# Reading a nanobody interface on a phosphopantetheinyl transferase

The target is a 4'-phosphopantetheinyl transferase domain-containing protein from Bacillaceae, possibly represented here by a single domain. The site combines a helix, nearby strands and bordering loops. The binder is a nanobody (VHH), and numbering runs sequentially along each chain rather than following an antibody scheme.

Target sequence: MISVGIDLVDIERFKLALSRSGELFVSRILTTYEVEKYDSHQWAILFSAKECVIKIIKQLPKGFCLKDIQVDILPNNELLVTLRDPLYRQIDLPTNSVRGTYKKFKDCIVTHLIL

Starting nanobody: QVQLQESGGGLVQAGGSLRLSCTASGRTSDLLGMGWFRQAPGKEREFVATVYWKSGLTDYADSVKGRFTISRDNAKNTVYLQMNSLKPEDTAVYYCAALDPRSPLPPEEYDYWGQGTQVTVSS

The two are predicted to dock like this:
Amino acid sequence: MISVGIDLVDIERFKLALSRSGELFVSRILTTYEVEKYDSHQWAILFSAKECVIKIIKQLPKGFCLKDIQVDILPNNELLVTLRDPLYRQIDLPTNSVRGTYKKFKDCIVTHLIL
Amino acid sequence: QVQLQESGGGLVQAGGSLRLSCTASGRTSDLLGMGWFRQAPGKEREFVATVYWKSGLTDYADSVKGRFTISRDNAKNTVYLQMNSLKPEDTAVYYCAALDPRSPLPPEEYDYWGQGTQVTVSS
């Protein structure tokens, strides 16, 4: 069975959200690794990929945090998404990693993950 | 291309303190960060702490929060792990590890590893 998560992020709305409460927003969504490795203009991609995971899982386990999902941006607009424990142990997926892609348009980013 | 050398391990009584050091040499200008893992006999290696070079942000395992502090000296390419309020369950070989920013990373896989230093906490 193939599961697909698709997400769209409006770039200007994402930037506005960051300007209002970026430190709190980022601290709840991004891992420290992601903050260190990626610039703020890439954070929309990371967020979109995490939203794709939520759509694939459908029912979030108790205590779920978006920081339980770690995203790596690879060459050619590819993504590697890793599900961290304890999230991975609480869901029924065949693997702790998911691959996907994103595409950047003028005003938005569209991301999809396929399991 | 990166070599890591740990020091500062030893024997200490419960409640005591130790400070570990790890110095990186080789192609160190590209490192994303450095940290510590530990492995007790018969157990899986586990994450302890990491500090990142650019941001100075740190991560800690829940089991050591409030007792251990990681710090860095970028000029010396060295990280320190100050371990306070040590418990017998902290007994392990402590490994220094370093992250390469050019590699995709699973959360607990680091690119370079030291040989380890023994920490023993007696009750």

The target's helix presents Thr32, Tyr33, Val35, Glu36 and Lys37, which face mainly the nanobody's CDR1 and CDR2 loops. Its strand residues, including Gln70, Asp72 and Leu74, face CDR3.

All structures are predictions, and every effect comes from comparing computed interfaces, not from measurement. Each design is built on the best so far, the incumbent, and judged against it. Mutations always refer to the nanobody.

## CDR2 and CDR3 along the helix

What does p.Ser55Thr + p.Pro101Lys do to the starting nanobody? It brings a predicted gain and becomes the incumbent. In CDR2, Thr55 keeps serine's backbone and side-chain hydrogen bonds to target Glu36 and now also packs against it, plausibly through the added methyl group. In CDR3, Lys101 only grazes target Lys37, as proline did. The pose also shifts, and neither mutation can take sole credit.

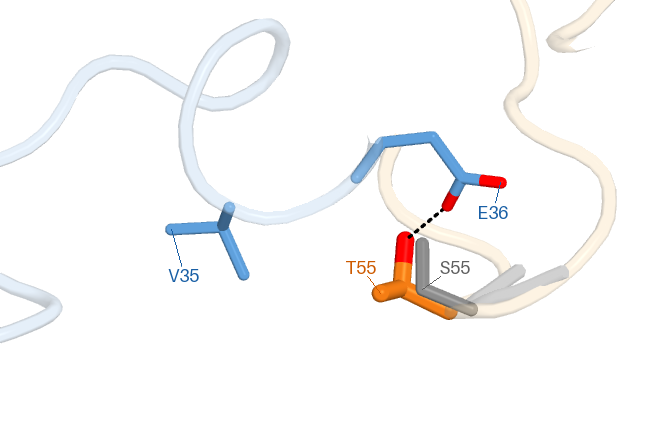
Close-up of p.Ser55Thr by target Val35 and Glu36, with the old side chain gray, the new one orange and target residues blue. In every panel, a dashed line is a polar contact in that particular model; the text counts only contacts that most of the models share.

How does p.Trp53Arg + p.Ser103Lys compare? It scores above the incumbent, and both mutations are carried forward. Arg53 in CDR2 merely brushes target Glu36, like the tryptophan before it, and Lys103 in CDR3 retains a backbone hydrogen bond to target Lys37. Added positive charge might suit a site with several acidic residues, but the contacts do not explain the gain.

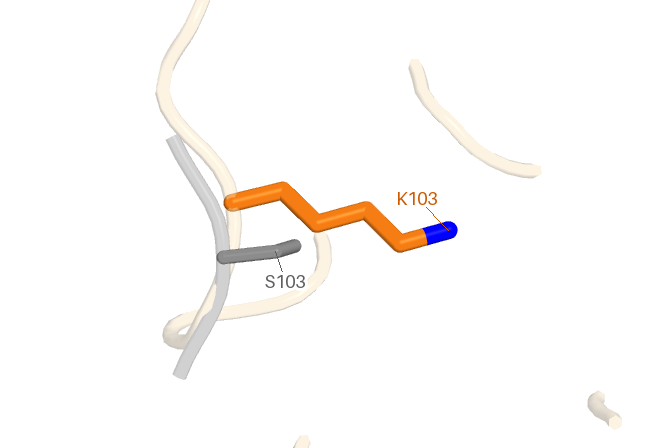
Close-up of p.Ser103Lys, with no target residue near enough to be drawn.

What follows from p.Leu57Gln in CDR2? A large predicted loss, so the incumbent stays. Leu57 rests against target Thr32 and Val35, whereas the glutamine design has no reliable pose. The methyl groups of those target residues probably need a nonpolar partner, a role that an amide fills poorly.

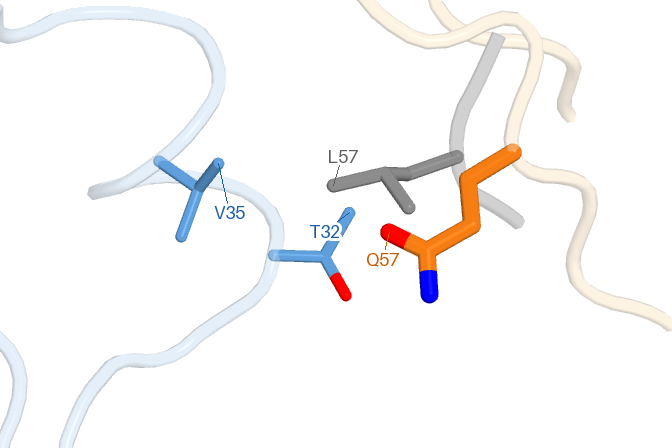
Close-up of p.Leu57Gln beside target Thr32 and Val35.

And p.Leu57Phe + p.Leu105Ile? This design is predicted to bind much worse. Phe57 still lies against target Thr32 and Val35. In CDR3, Ile105 gives up leucine's packing on target Tyr33 and its backbone hydrogen bond to target Asp72, bonding through its backbone to Tyr33 instead. Branching next to the backbone may distort the loop, though the bulkier ring at 57 could also be responsible.

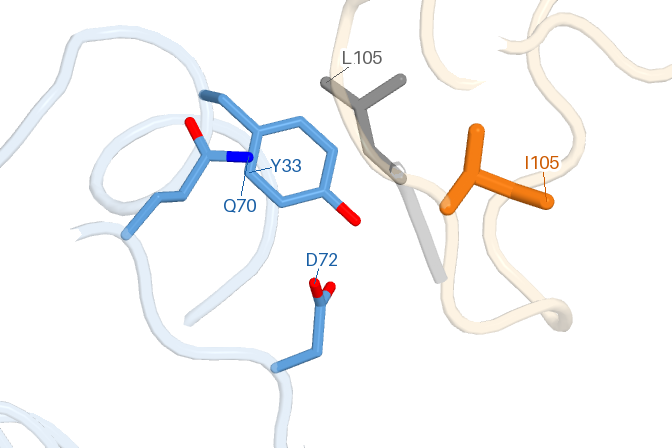
Close-up of p.Leu105Ile with target Tyr33, Gln70 and Asp72.

How does p.Asp59Tyr + p.Pro107Ser fare? It scores far below the incumbent. Asp59 in CDR2 hydrogen-bonds to target Thr32 and packs against it, while Pro107 in CDR3 only skims target Thr82 and Asn96. The mutant cannot be placed with confidence. Replacing a compact hydrogen-bond acceptor with a large ring could be the cause, as could losing proline's rigidity.

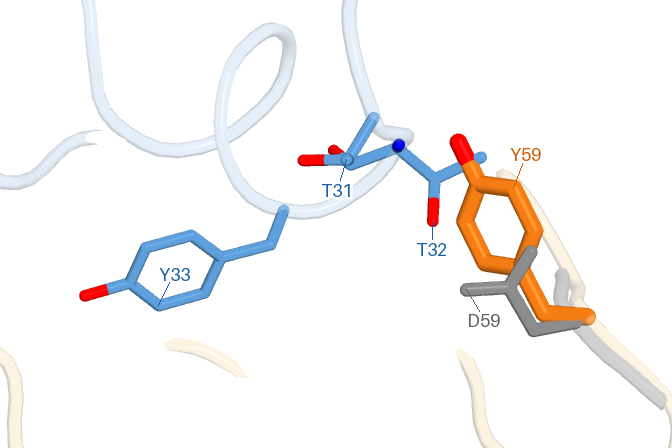
Close-up of p.Asp59Tyr, laid onto the earlier design's pose, with target Thr31, Thr32 and Tyr33.

## CDR3 between helix and strands

What is the effect of p.Leu105Asn alone? It is predicted to be advantageous, and this design takes over as the incumbent. Asn105 keeps the packing on target Tyr33 and the backbone hydrogen bond to target Asp72, and its backbone now also bonds to target Tyr33 and Gln70. Nearby, nanobody Pro107 settles against target Gln70 and Arg84. Because the new bonds come from the main chain, asparagine probably helps by letting the loop adopt a better-fitting shape.

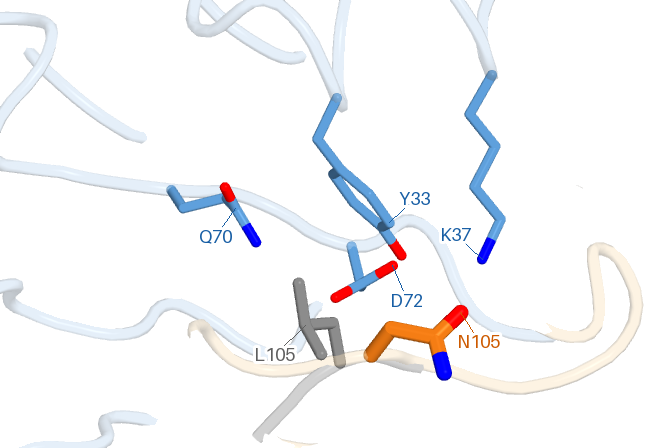
Close-up of p.Leu105Asn among target Tyr33, Lys37, Gln70 and Asp72.

## The helix face around Thr32 and Glu36

What happens with p.Thr55Phe? It is predicted to be tolerated, with no clear change, so Thr55 stays. The ring cannot make threonine's side-chain hydrogen bond to target Glu36, but it packs on target Val35 and Glu36, and the backbone bond survives. Nanobody Gly56 and Leu57 gain backbone bonds to Glu36, while nanobody Lys54 loses its bond to that residue's main chain. These changes appear to cancel.

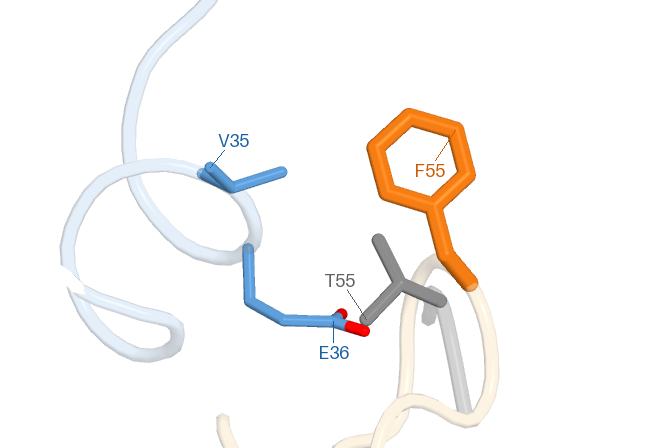
Close-up of p.Thr55Phe next to target Val35 and Glu36.

Where does p.Asp59Leu land? Far below the incumbent. Leucine is close to aspartate in size and shape but cannot accept a hydrogen bond, and it hardly reaches target Thr32. Across the interface, nanobody Asn105 also loses its backbone bond to target Asp72. This single mutation suggests that the polar link to Thr32 helps hold the whole binder in position.

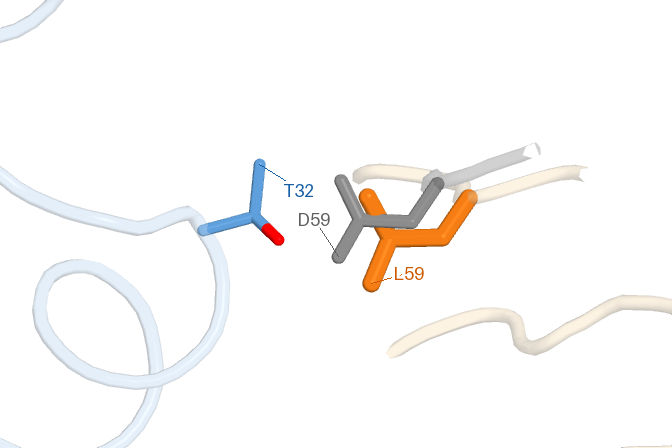
Close-up of p.Asp59Leu facing target Thr32.

What about p.Tyr52Gln in CDR2? The predicted loss is large. Tyr52 spreads across target Thr32, Tyr33 and Glu36, and with glutamine the model finds no dependable pose. A flexible amide probably cannot replace the broad, flat surface that a ring lays against the helix.

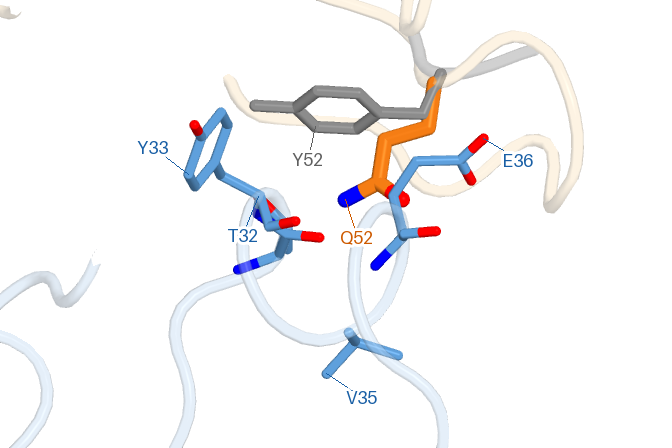
Close-up of p.Tyr52Gln, laid onto the earlier design's pose, with target Thr32, Tyr33, Val35 and Glu36.

How does the site respond to p.Leu32Lys + p.Lys54Arg? The pair is predicted to be severely damaging. In the incumbent, Leu32 of CDR1 nestles against target Tyr33, Glu36 and Lys37. Lys54 of CDR2 packs on and hydrogen-bonds to Glu36 and forms a salt bridge with target Asp39. The mutant has no trustworthy pose. Lysine at 32 would put a positive charge beside target Lys37, and arginine may not fit lysine's bonding geometry at 54, but the effects cannot be separated.

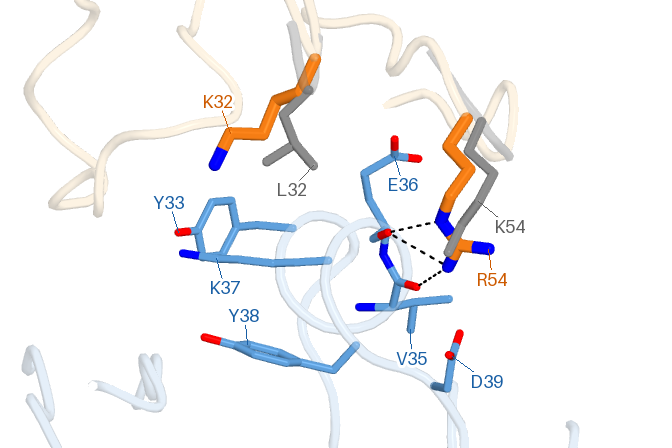
Close-up of p.Leu32Lys + p.Lys54Arg with target Tyr33, Val35, Glu36, Lys37, Tyr38 and Asp39.

What comes of p.Tyr52Phe + p.Leu99Ser? This design is predicted to bind far worse. Its pose is too uncertain to show whether Phe52 keeps tyrosine's packing on target Thr32, Tyr33 and Glu36. Leu99 in CDR3 makes only glancing contact with target Tyr33, but a hydrophobic residue can support a loop from within. This pair alone cannot show which change matters.

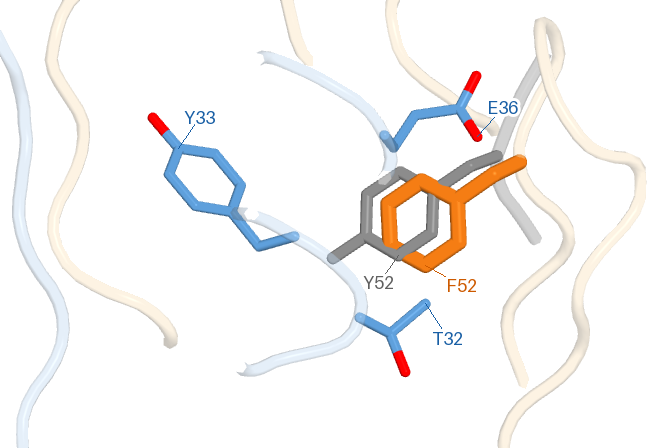
Close-up of p.Tyr52Phe with target Thr32, Tyr33 and Glu36.

How does p.Thr55Asn + p.Leu99Ile rank? It scores below the incumbent. Asn55 reproduces threonine's hydrogen bonds and packing with target Glu36, and Ile99 stays at the fringe of target Tyr33. Nanobody Lys54 switches its hydrogen bond from the backbone of target Glu36 to that of target Tyr38, and nanobody Leu57 adds packing on Glu36. These small rearrangements offer no clear explanation for the loss.

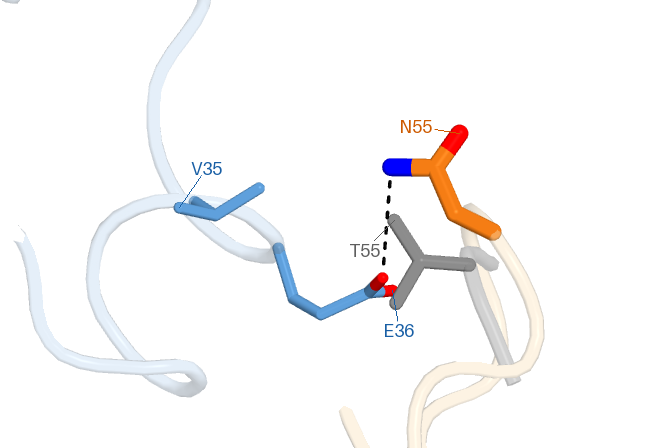
Close-up of p.Thr55Asn beside target Val35 and Glu36.

What does p.Tyr52Phe do by itself? It scores level with the incumbent, which keeps Tyr52. Phenylalanine covers the same target residues, Thr32, Tyr33 and Glu36, so the ring appears to matter and the hydroxyl does not. This points to p.Leu99Ser, alone or in combination, as the source of the earlier pair's large loss.

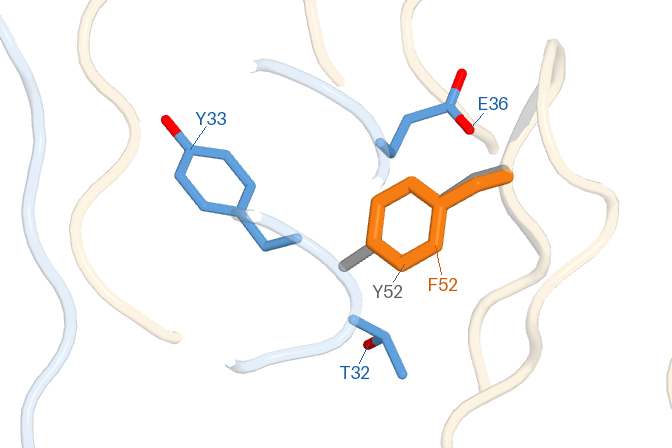
Close-up of p.Tyr52Phe on its own, against target Thr32, Tyr33 and Glu36.

## The strand contacts and the loops on the helix

What is the result of p.Thr55Ser + p.Pro104Arg? A predicted loss. Ser55 keeps the hydrogen bonds to target Glu36 but no longer packs on it. In CDR3, Pro104 sits on target Asp72 and Leu74, whereas arginine leaves both and leans on target Leu80, with no salt bridge to Asp72. Either loss of packing could contribute, and placing a positive residue near an acid evidently does not guarantee that they pair.

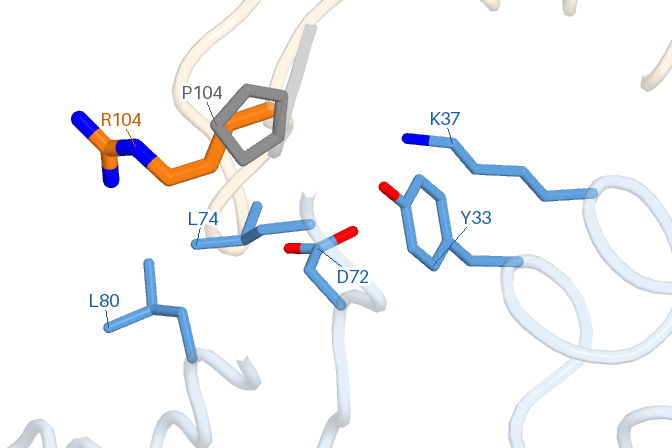
Close-up of p.Pro104Arg with target Tyr33, Lys37, Asp72, Leu74 and Leu80.

How does p.Asn105Ile + p.Pro107Leu perform? It scores far below the incumbent. Ile105 makes no consistent contact, forfeiting asparagine's packing on target Tyr33 and the backbone bonds to target Tyr33, Gln70 and Asp72. Leu107 retains proline's packing on target Thr82 and Arg84 but loses Gln70. Both designs with Ile105 suffer large predicted losses, which fits a poor loop shape, although each carries another mutation.

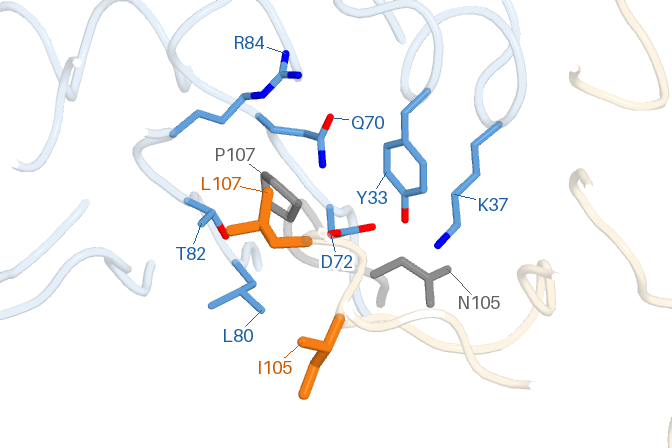
Close-up of p.Asn105Ile + p.Pro107Leu with target Tyr33, Lys37, Gln70, Asp72, Leu80, Thr82 and Arg84.

What about p.Thr55Gly + p.Pro104Arg? The combination is predicted to be highly damaging. It removes the threonine side chain from target Glu36 and the proline from target Asp72 and Leu74, and no convincing pose emerges. It differs from the milder Ser55 and Arg104 design only at 55, so glycine seems to add to the harm, perhaps by loosening CDR2 and offering no side chain to Glu36.

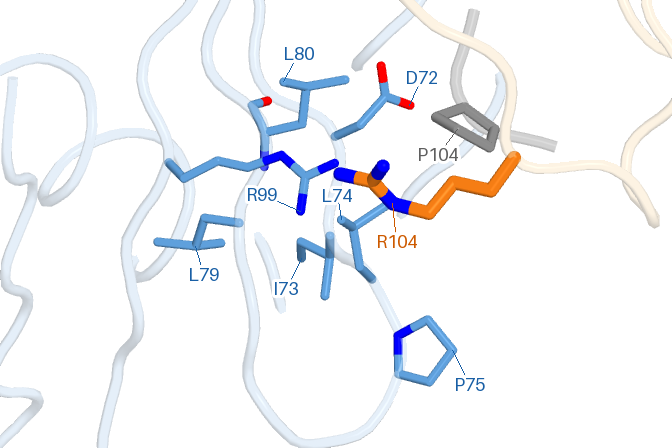
Close-up of p.Pro104Arg, laid onto the earlier design's pose, with target residues including Asp72, Leu74 and Leu80.

Where does p.Arg53Lys + p.Thr55Leu stand? It is predicted to be tolerated, roughly matching the incumbent without replacing it. Lys53 remains at the edge of target Glu36. Leu55 loses the side-chain hydrogen bond to Glu36 but keeps the packing and backbone bond. Nanobody Lys54 gains bonds to the backbones of target Val35 and Tyr38, and nanobody Gly56 bonds through its backbone to Glu36. As with Phe55, neighbors seem to compensate for the missing hydroxyl.

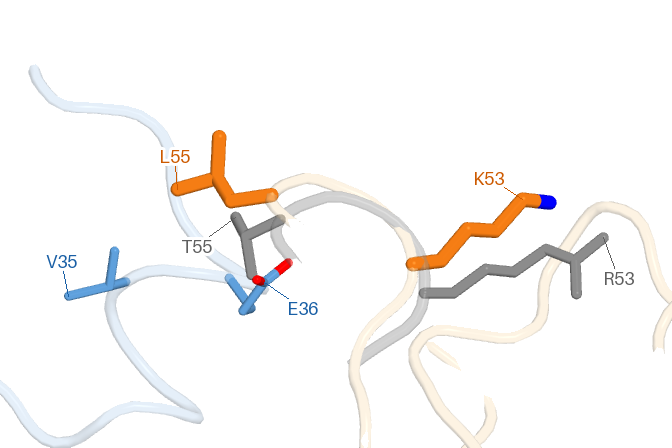
Close-up of p.Arg53Lys + p.Thr55Leu near target Val35 and Glu36.

What does p.Leu32Asp + p.Thr55Ile bring? A large predicted loss. The design replaces the leucine lying on target Tyr33, Glu36 and Lys37 and the threonine bonded to Glu36, and its placement becomes uncertain. Since other nonpolar residues are tolerated at 55, suspicion falls on Asp32, which would put a negative charge beside target Glu36. Neither mutation is tested alone, however.

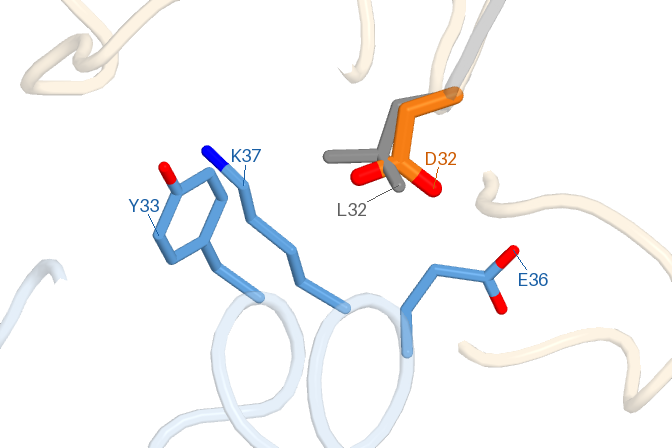
Close-up of p.Leu32Asp, laid onto the earlier design's pose, with target Tyr33, Glu36 and Lys37.

## What this target wants

The best design overall carries p.Trp53Arg + p.Ser55Thr + p.Pro101Lys + p.Ser103Lys + p.Leu105Asn. It is predicted to bind far better than the starting nanobody, and its interface is modelled with confidence.

Final nanobody: QVQLQESGGGLVQAGGSLRLSCTASGRTSDLLGMGWFRQAPGKEREFVATVYRKTGLTDYADSVKGRFTISRDNAKNTVYLQMNSLKPEDTAVYYCAALDKRKPNPPEEYDYWGQGTQVTVSS

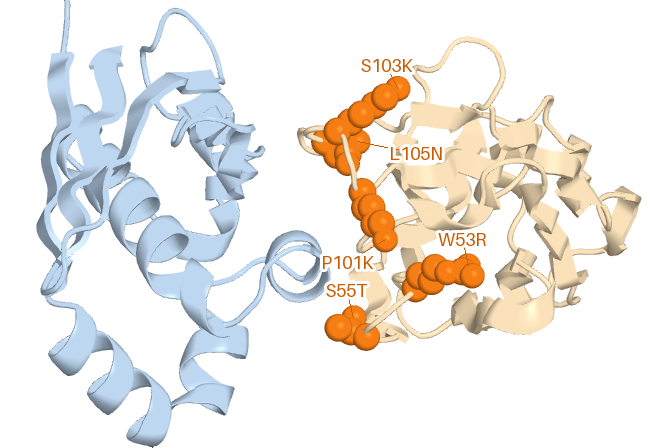
The whole final complex, with the target pale blue, the binder pale orange and side chains that differ from the start shown as orange spheres.

Along the helix, the predictions favor an aromatic ring at nanobody position 52, leucine at 57 against target Thr32 and Val35, and aspartate at 59 to hydrogen-bond with Thr32. Single mutations support each of these choices. Nanobody Leu32, over target Tyr33, and Lys54, which engages target Glu36 and Asp39, also look worth keeping, though they are changed only in pairs. Position 55 is more permissive: threonine, phenylalanine and leucine all appear in comparable designs, each packing on Glu36 while the backbone bonds to it.

Toward the strands, the predictions favor asparagine at nanobody position 105, where the backbone links helix and strand contacts. Nanobody Pro104 and Pro107 supply compact packing on either side, and Leu99 may support the loop. Positive residues at 53, 101 and 103 accompany predicted gains, but their individual contributions are unknown.

The predictions argue against glutamine at nanobody positions 52 or 57 and leucine at 59. With less certainty, because the evidence comes from paired mutations, they also disfavor a charge at 32, glycine at 55, serine at 99, arginine at 104 and isoleucine at 105.